Q: What is the target, and where does the binder sit?

A: It is a Deinococcus metallophosphoesterase, possibly a single domain of it. An 81-residue minibinder lays a loop along the target's first strand, pairs a strand with its last, and rests a helix against a neighboring target helix. All structures and binding effects here are computed, not measured.

Q: Here is the target sequence: MRVFAIADLHLATVTPKPMTVFGPNWAGHPEAIFERWREEVRPGDLVLLPGDLSWAMRLPDALTDLAPVAALPGTKVLLRGNHDYWWTSAGKLRAALPPGMLALQNDAVRVGNVVVCGSRGWLTPGHDPLSADDERLLNREAERLRLSVGAAARLRQPGDHLILMLH

And here is the starting binder: QRIDNELAPVPPETDDGDDESVLIIVVALSDGEPRLTAVTFPLRDYNRAYYLSDDPSEEEIDAFVDRAVDVTFEVAREAAQ

Computed backbone of the complex, before any changes:
């Protein structure tokens, strides 16, 4: 099993275009990525999607944006990014995602001999100190990461690799 | 737009016989251009410093996470150069 990653799909190209609903030119930009994906990724491979998947505001629109990705080969592990406003509770999200798409939310997944965990992450400014808002975000997401790492440790078996995704 | 965004292979696990497991920290930087960075550790070496058992204590998890926080700042700092 090979592991691939791609950051910031920006399926926003689909969402921001006035598609006049359902006549979208899915903007030629993602198509090159998808063609390469079909060429390189096999059904038994793992693809990491660490955040900023869709600019949609609501889950149904995000699912529309993600449908072409769901049709691509490999198991996809999704992490919420800073602009994934459609991201909802784990129960709702997992019930709605198509087969082969696994969302991380304070937990971990095991795919083959690889355990994947992670959290949305925090701002990493070049200046010290962090603002009060930045520090609250860091503390919040560190707590979520603690939950995710704990789940990963309990899920992990001897010889498993561990992947920690941060956005 | 990001026509150059590419599907990138994540480095394979270490294959040195007895120590087969790795930790890979994948950081997606989103301030400015989208970037993906992966930092790989032999999991044995990481566990020696930040031990993560199969039922870790809160302290073990905190140490593991604190190092991951440090890695994200290091990655962001390198990207800013």
């Amino acid at each position: 099993m090979r592991v691939f990653a791609i950051a910031d799909l920006h399926l926003a190209t689909v969402t921001p275009k006035p598609m006049t609903v359902f006549g979208p030119n899915w903007a030629g930009h993602p198509e090159a990525i998808f063609e390469r994906w079909r060429e390189e990724v096999r059904p038994g491979d793992l693809v990491l999607l660490p955040g900023d998947l869709s600019w949609a505001m609501r889950l149904p629109d995000a699912l529309t944006d993600l449908a072409p990705v769901a049709a691509l080969p490999g198991t996809k592990v999704l992490l919420r990014g800073n602009h994934d406003y459609w991201w909802t509770s784990a129960g709702k999200l997992r019930a709605a995602l198509p087969p082969g798409m696994l969302a991380l939310q304070n937990d971990a997944v095991r795919v083959g001999n690889v355990v994947v965990c992670g959290s949305r992450g925090w701002l990493t400014p070049g200046h010290d100190p962090l603002s009060a808002d930045d520090e609250r975000l860091l503390n919040r997401e560190a707590e979520r990461l603690r939950l995710s790492v704990g789940a990963a440790a309990r899920l992990r078996q001897p010889g498993d690799h561990l992947i920690l995704m941060l956005h | 737009q990001r026509i150059d965004n590419e599907l990138a292979p994540v480095p394979p696990e270490t294959d040195d016989g007895d120590d087969e497991s790795v930790l890979i920290i994948v950081v997606a930087l989103s301030d400015g251009e989208p970037r993906l960075t992966a930092v790989t550790f032999p999991l044995r070496d990481y566990n020696r410093a930040y031990y993560l058992s199969d039922d870790p204590s809160e302290e073990e998890i905190d140490a593991f996470v604190d190092r991951a926080v440090d890695v994200t700042f290091e990655v962001a700092r390198e990207a800013a150069q």

Each variant is built on the template, the best binder so far. Does swapping valine 10 to isoleucine and tyrosine 50 to phenylalanine leave less affinity than the start has?

A: No, it is predicted to hold more, and both swaps enter the template. In the binder's loop, Ile10 keeps a backbone hydrogen bond to target Val3 and packs against target Val3 and Ala5. Its extra carbon may suit that nonpolar patch. Binder position 50 has no steady contact either way, but neither swap is tested alone.

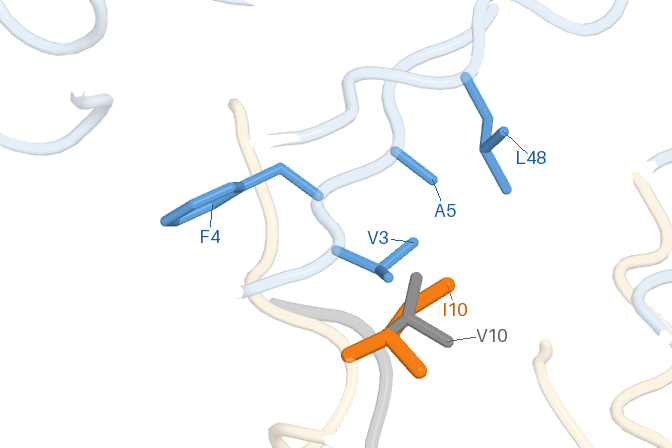
Valine 10 to isoleucine, with the old side chain gray, the new orange, and target Val3, Phe4, Ala5 and Leu48 blue. Throughout, dashed lines are the polar contacts of just the one model drawn; the text goes by what most predictions agree on, which may be fewer bonds.

Q: If the binder carried glutamine 1 to methionine, proline 9 to serine, serine 21 to threonine and proline 42 to phenylalanine, would binding strengthen?

A: No, it is predicted to weaken, so the template stays. The binder shifts, losing Pro9's packing on target Phe4 and Ser21's hydrogen bonds to the backbone of target Gly159 and Asp160. Either loss could matter.

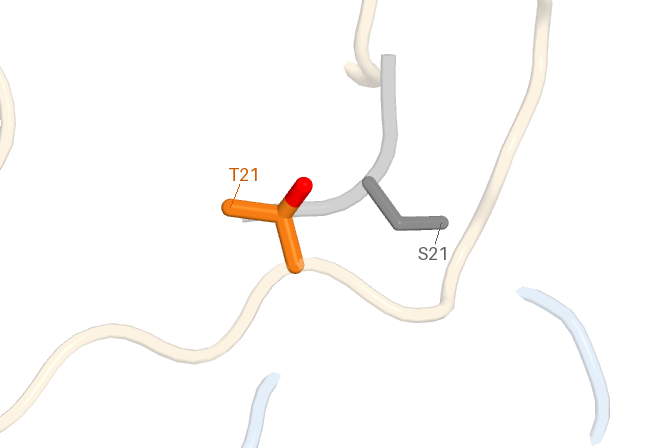
Serine 21 to threonine, with the old binder laid onto the new pose.

Q: Which way would arginine 2 to glutamate, glutamate 6 to tryptophan, valine 22 to serine and aspartate 62 to glutamate move binding?

A: Downward, in the prediction. Binder position 6 trades a salt bridge with target Arg36 for packing on target Ile6, and the pose moves. The binder's Ser22 still pairs with target Leu162 but lets go of target His161, while its Glu62 keeps the bridge to target Arg146.

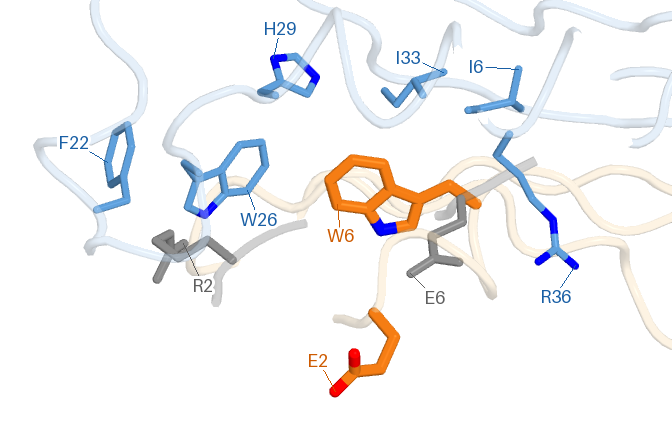
Glutamate 6 to tryptophan and arginine 2 to glutamate, with target Ile6, Trp26 and Arg36.

Q: Does a variant with leucine 7 to glutamate, leucine 23 to isoleucine, alanine 68 to leucine and alanine 76 to leucine retain less affinity?

A: Yes, its computed affinity is lower. Binder Leu7 nestles against target Phe4, Ile6 and Trp37, and glutamate loses all three, plausibly because a charge suits that greasy patch poorly. The new helix leucines reach target Val149 and Trp122, but in an altered pose.

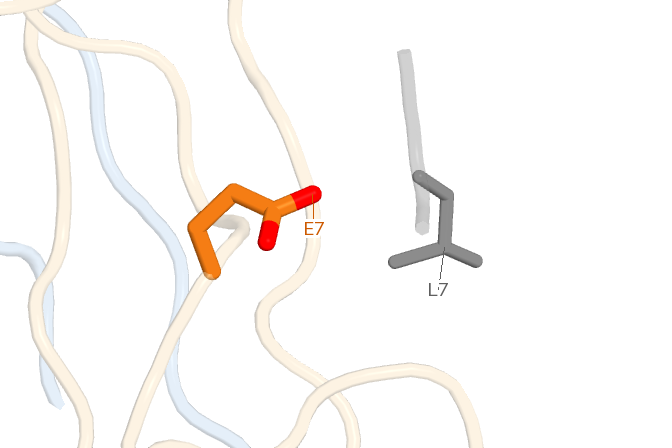
Leucine 7 to glutamate, with the old binder overlaid on the new pose.

Q: Would isoleucine 24 to tyrosine and leucine 43 to histidine strengthen binding?

A: No, modelled binding weakens. Binder Tyr24 keeps its strand pairing and adds contact with target His161, but the more polar binder His43 leaves target Leu162. The pose shifts, and binder Leu7 loses target Phe4.

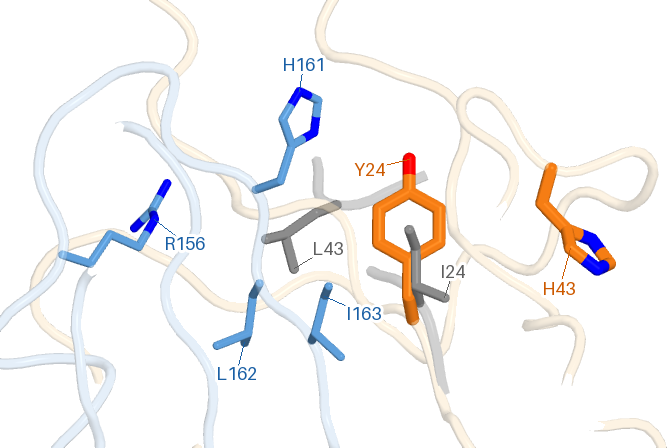
Isoleucine 24 to tyrosine and leucine 43 to histidine, with target His161, Leu162 and Ile163.

Q: In what direction, if any, would arginine 2 to lysine and glutamate 6 to leucine move binding?

A: Downward, by prediction. Uncharged leucine cannot keep the salt bridge to target Arg36, and neither new residue finds a steady partner. The binder moves, and its Ala8 loses a backbone bond to target Ala5, suggesting a loosened loop.

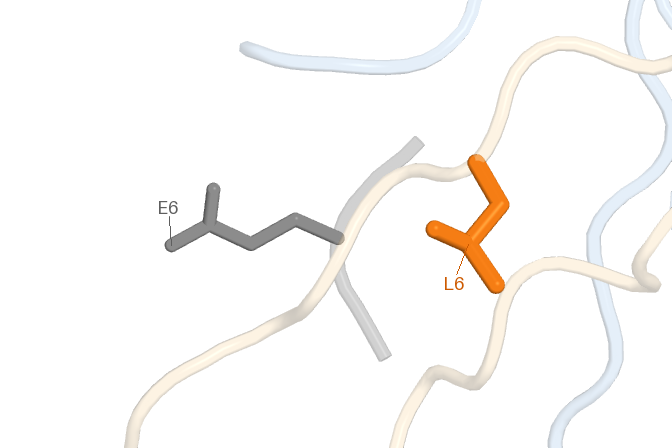
Glutamate 6 to leucine, with the old binder overlaid on the new pose.

Q: Do leucine 7 to tyrosine, glutamate 20 to aspartate, isoleucine 24 to valine and leucine 52 to methionine leave less affinity?

A: Yes, less is expected. In a shifted pose, binder Tyr7 leaves the patch that leucine fills. Binder Val24 loses its packing on target Ile163, and binder Met52 gives up target Val149 while gaining a backbone hydrogen bond to target Arg156.

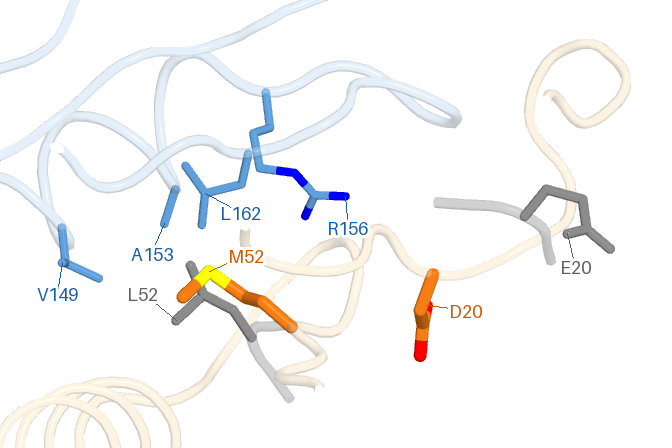
Leucine 52 to methionine and glutamate 20 to aspartate, with target Val149, Ala153 and Arg156.

Q: With leucine 7 to tyrosine and proline 12 to tyrosine, would binding get stronger?

A: No, it is predicted to weaken instead. Binder Tyr12 gains contact with target His161, but the pose changes and binder Tyr7 again loses target Phe4, Ile6 and Trp37. Its larger, hydroxyl-tipped ring may fit poorly there.

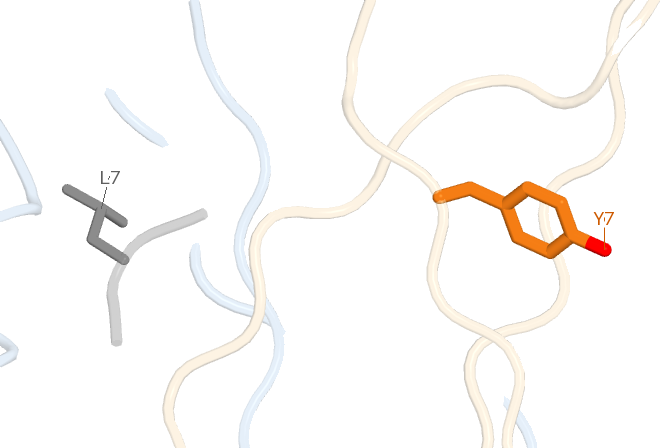
Leucine 7 to tyrosine, with the old binder overlaid on the new pose.

Q: Where would glutamate 6 to leucine, glutamate 13 to threonine, glutamate 20 to lysine and valine 69 to tyrosine take binding?

A: Far downward, in the prediction. In the template, Glu6 bridges to target Arg36, Glu13 lies against target His161, and Val69 meets target Trp122. The variant cannot be placed reliably, so its contacts offer no explanation.

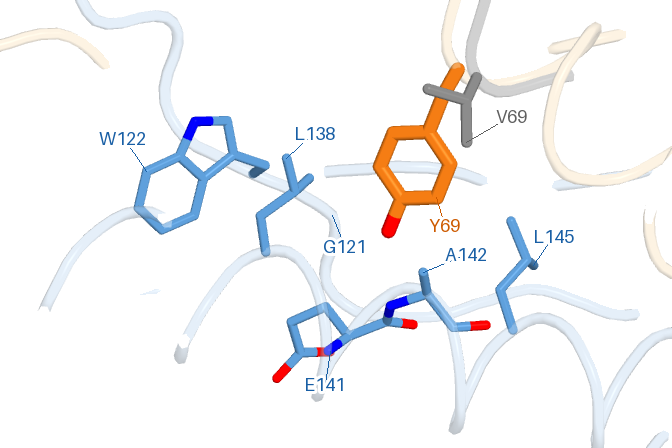
Valine 69 to tyrosine, with target Trp122, Leu138, Ala142 and Leu145.

Q: Does the variant with proline 12 to leucine and alanine 80 to leucine retain less affinity?

A: No, it is predicted to hold more, and it becomes the template. Where proline has no lasting contact, binder Leu12 packs against target Val3, Val114 and His161, probably giving the loop another hydrophobic anchor. Binder Leu80 has no steady partner, though an indirect contribution remains possible.

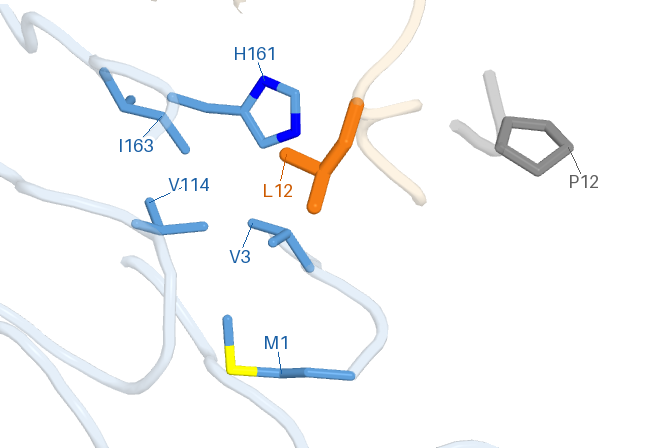
Proline 12 to leucine, with the old binder overlaid on the new pose beside target Val3, Val114 and His161.

Q: Would alanine 8 to glutamate, leucine 12 to valine, glutamate 58 to glutamine and alanine 68 to leucine tighten binding?

A: No, computed binding weakens. The shorter binder Val12 misses target Val114, and neutral binder Gln58 loses the salt bridge to target Arg154. Those losses may outweigh binder Leu68's closer packing on target Val149 and Leu164.

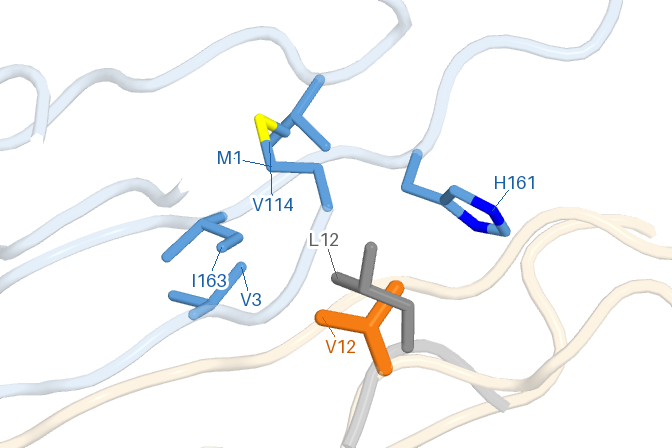
Leucine 12 to valine, with target Val3, Val114 and His161.

Q: Which way would glutamate 6 to proline and leucine 7 to proline move binding?

A: Downward, as modelled. Both prolines meet target Trp26, but binder position 7 leaves target Phe4 and Trp37, and binder Asn5 loses its hydrogen bonds to the target backbone. Two rigid residues probably redirect the loop.

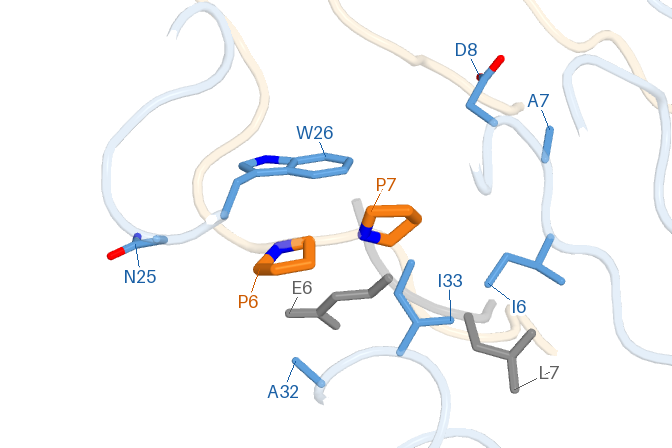
Leucine 7 to proline and glutamate 6 to proline, with the old binder overlaid on the new pose near target Ile6, Trp26 and Ile33.

Q: Is affinity lower with leucine 23 to phenylalanine, isoleucine 24 to valine, arginine 35 to glutamate and valine 65 to alanine?

A: No, predicted affinity rises, and all four join the template. On the binder's strand, Phe23 spans target Leu162 and Leu164, where leucine reaches only the first, and Val24 keeps target Ile163. Binder Ala65 retains target Val149 but drops target Arg146, while binder position 35 still only grazes target Asp8. A broader ring and a smaller helix residue may improve the fit, but no swap is isolated.

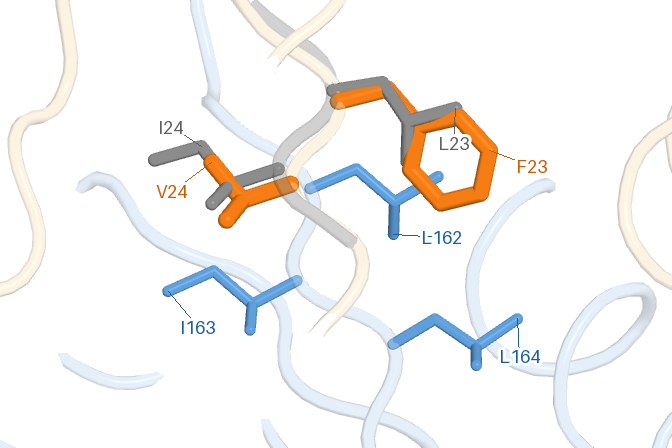
Isoleucine 24 to valine and leucine 23 to phenylalanine, with target Leu162, Ile163 and Leu164.

Q: If the binder carried isoleucine 10 to valine, valine 24 to isoleucine, alanine 65 to valine and leucine 80 to alanine, would binding strengthen?

A: No, it is predicted to weaken greatly. The binder shifts: its Val10 loses target Ala5, its Ile24 loses target Ile163, and its Val65 moves from target Val149 to target Ala142, Leu145 and Arg146. All four are starting residues, so their fit may depend on the surrounding sequence.

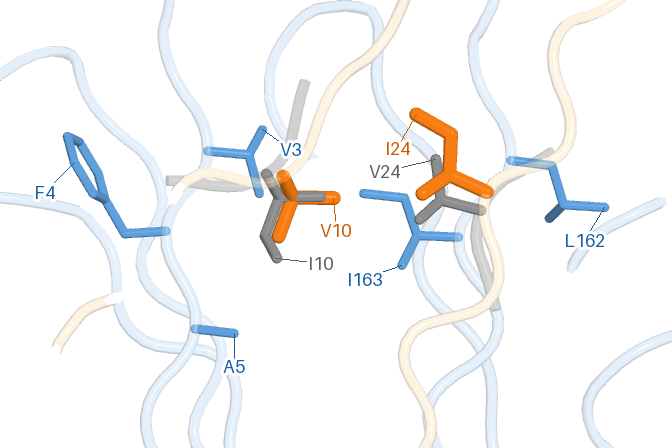
Isoleucine 10 to valine and valine 24 to isoleucine, with target Val3, Phe4, Ala5 and Ile163.

Q: In what direction would leucine 12 to phenylalanine and alanine 28 to aspartate move binding?

A: Steeply downward, by prediction. Binder Phe12 adds contacts with target Val114 and Ile163, but binder Asp28 loses alanine's packing on target Pro50 and its backbone bond to target Leu166. A charge at this nonpolar spot is a plausible cause, though the ring could contribute.

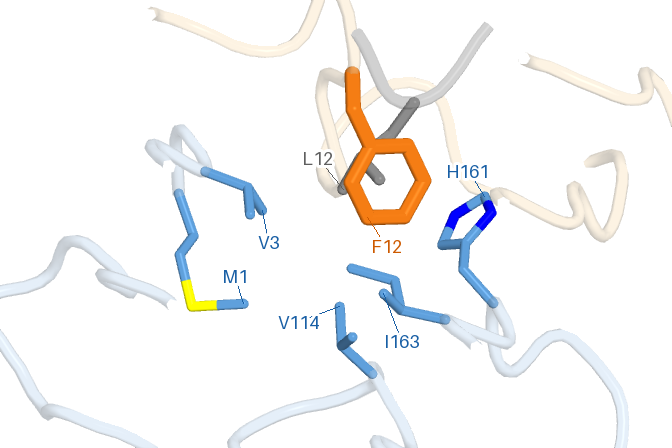
Leucine 12 to phenylalanine, with target Val3, Val114, His161 and Ile163.

Q: Does the variant with glutamate 58 to serine and alanine 65 to methionine retain less affinity?

A: Yes, less is predicted. Binder Ser58 replaces the salt bridge to target Arg154 with a hydrogen bond to target Arg146. Binder Met65 meets target Leu145 and Arg146 instead of Val149, perhaps because it is too long for alanine's place.

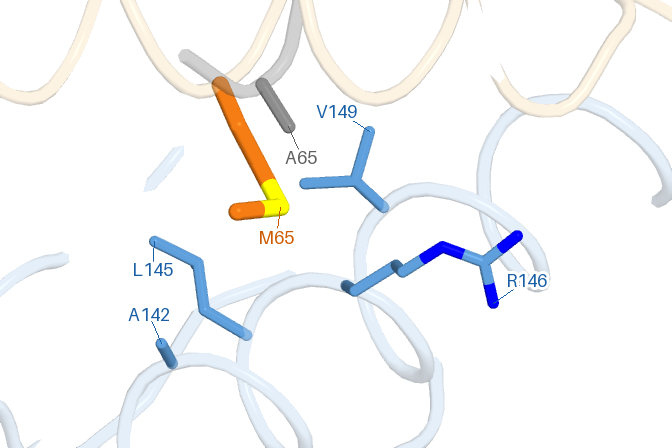
Alanine 65 to methionine, with the old binder overlaid on the new pose beside target Leu145, Arg146 and Val149.

Q: Which design is best overall?

A: The template carrying Ile10, Leu12, Phe23, Val24, Glu35, Phe50, Ala65 and Leu80. It is predicted to bind far better than the start, with a confidently modelled interface. Its sequence is: QRIDNELAPIPLETDDGDDESVFVIVVALSDGEPELTAVTFPLRDYNRAFYLSDDPSEEEIDAFADRAVDVTFEVAREALQ

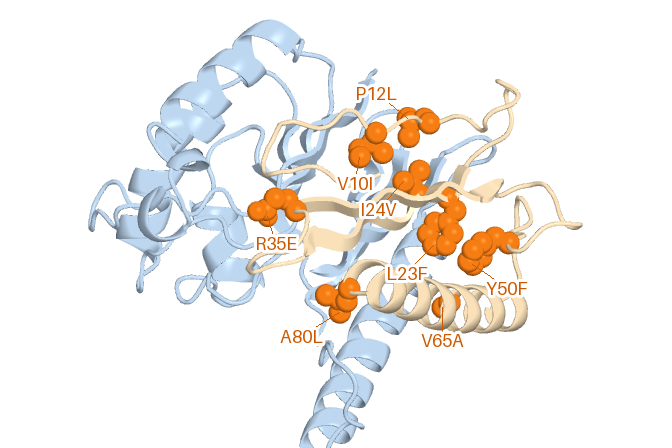
The whole final complex, with the target pale blue, the binder pale orange, and side chains that differ from the start as orange spheres.

Q: What does this target want from a binder?

A: The predictions favor backbone pairing supported by nonpolar side chains. In the binder's loop, positions 8 and 10 pair with the target's first strand, Leu7 covers target Phe4, Ile6 and Trp37, and Ile10 and Leu12 meet target Val3. The binder's Val22, Val24, Val26 and Ala28 pair along target Leu162 to Leu166, with Phe23 adding a broad ring. Its helix offers a small Ala65 to target Val149, and acidic residues at 58, 62 and 66 to target Arg154 and Arg146.

The predictions disfavor binders with glutamate, tyrosine or proline at 7, aspartate at 28, larger residues at 65, or no charge at 6 or 58. Every variant combines swaps, so these single-position preferences remain inferences.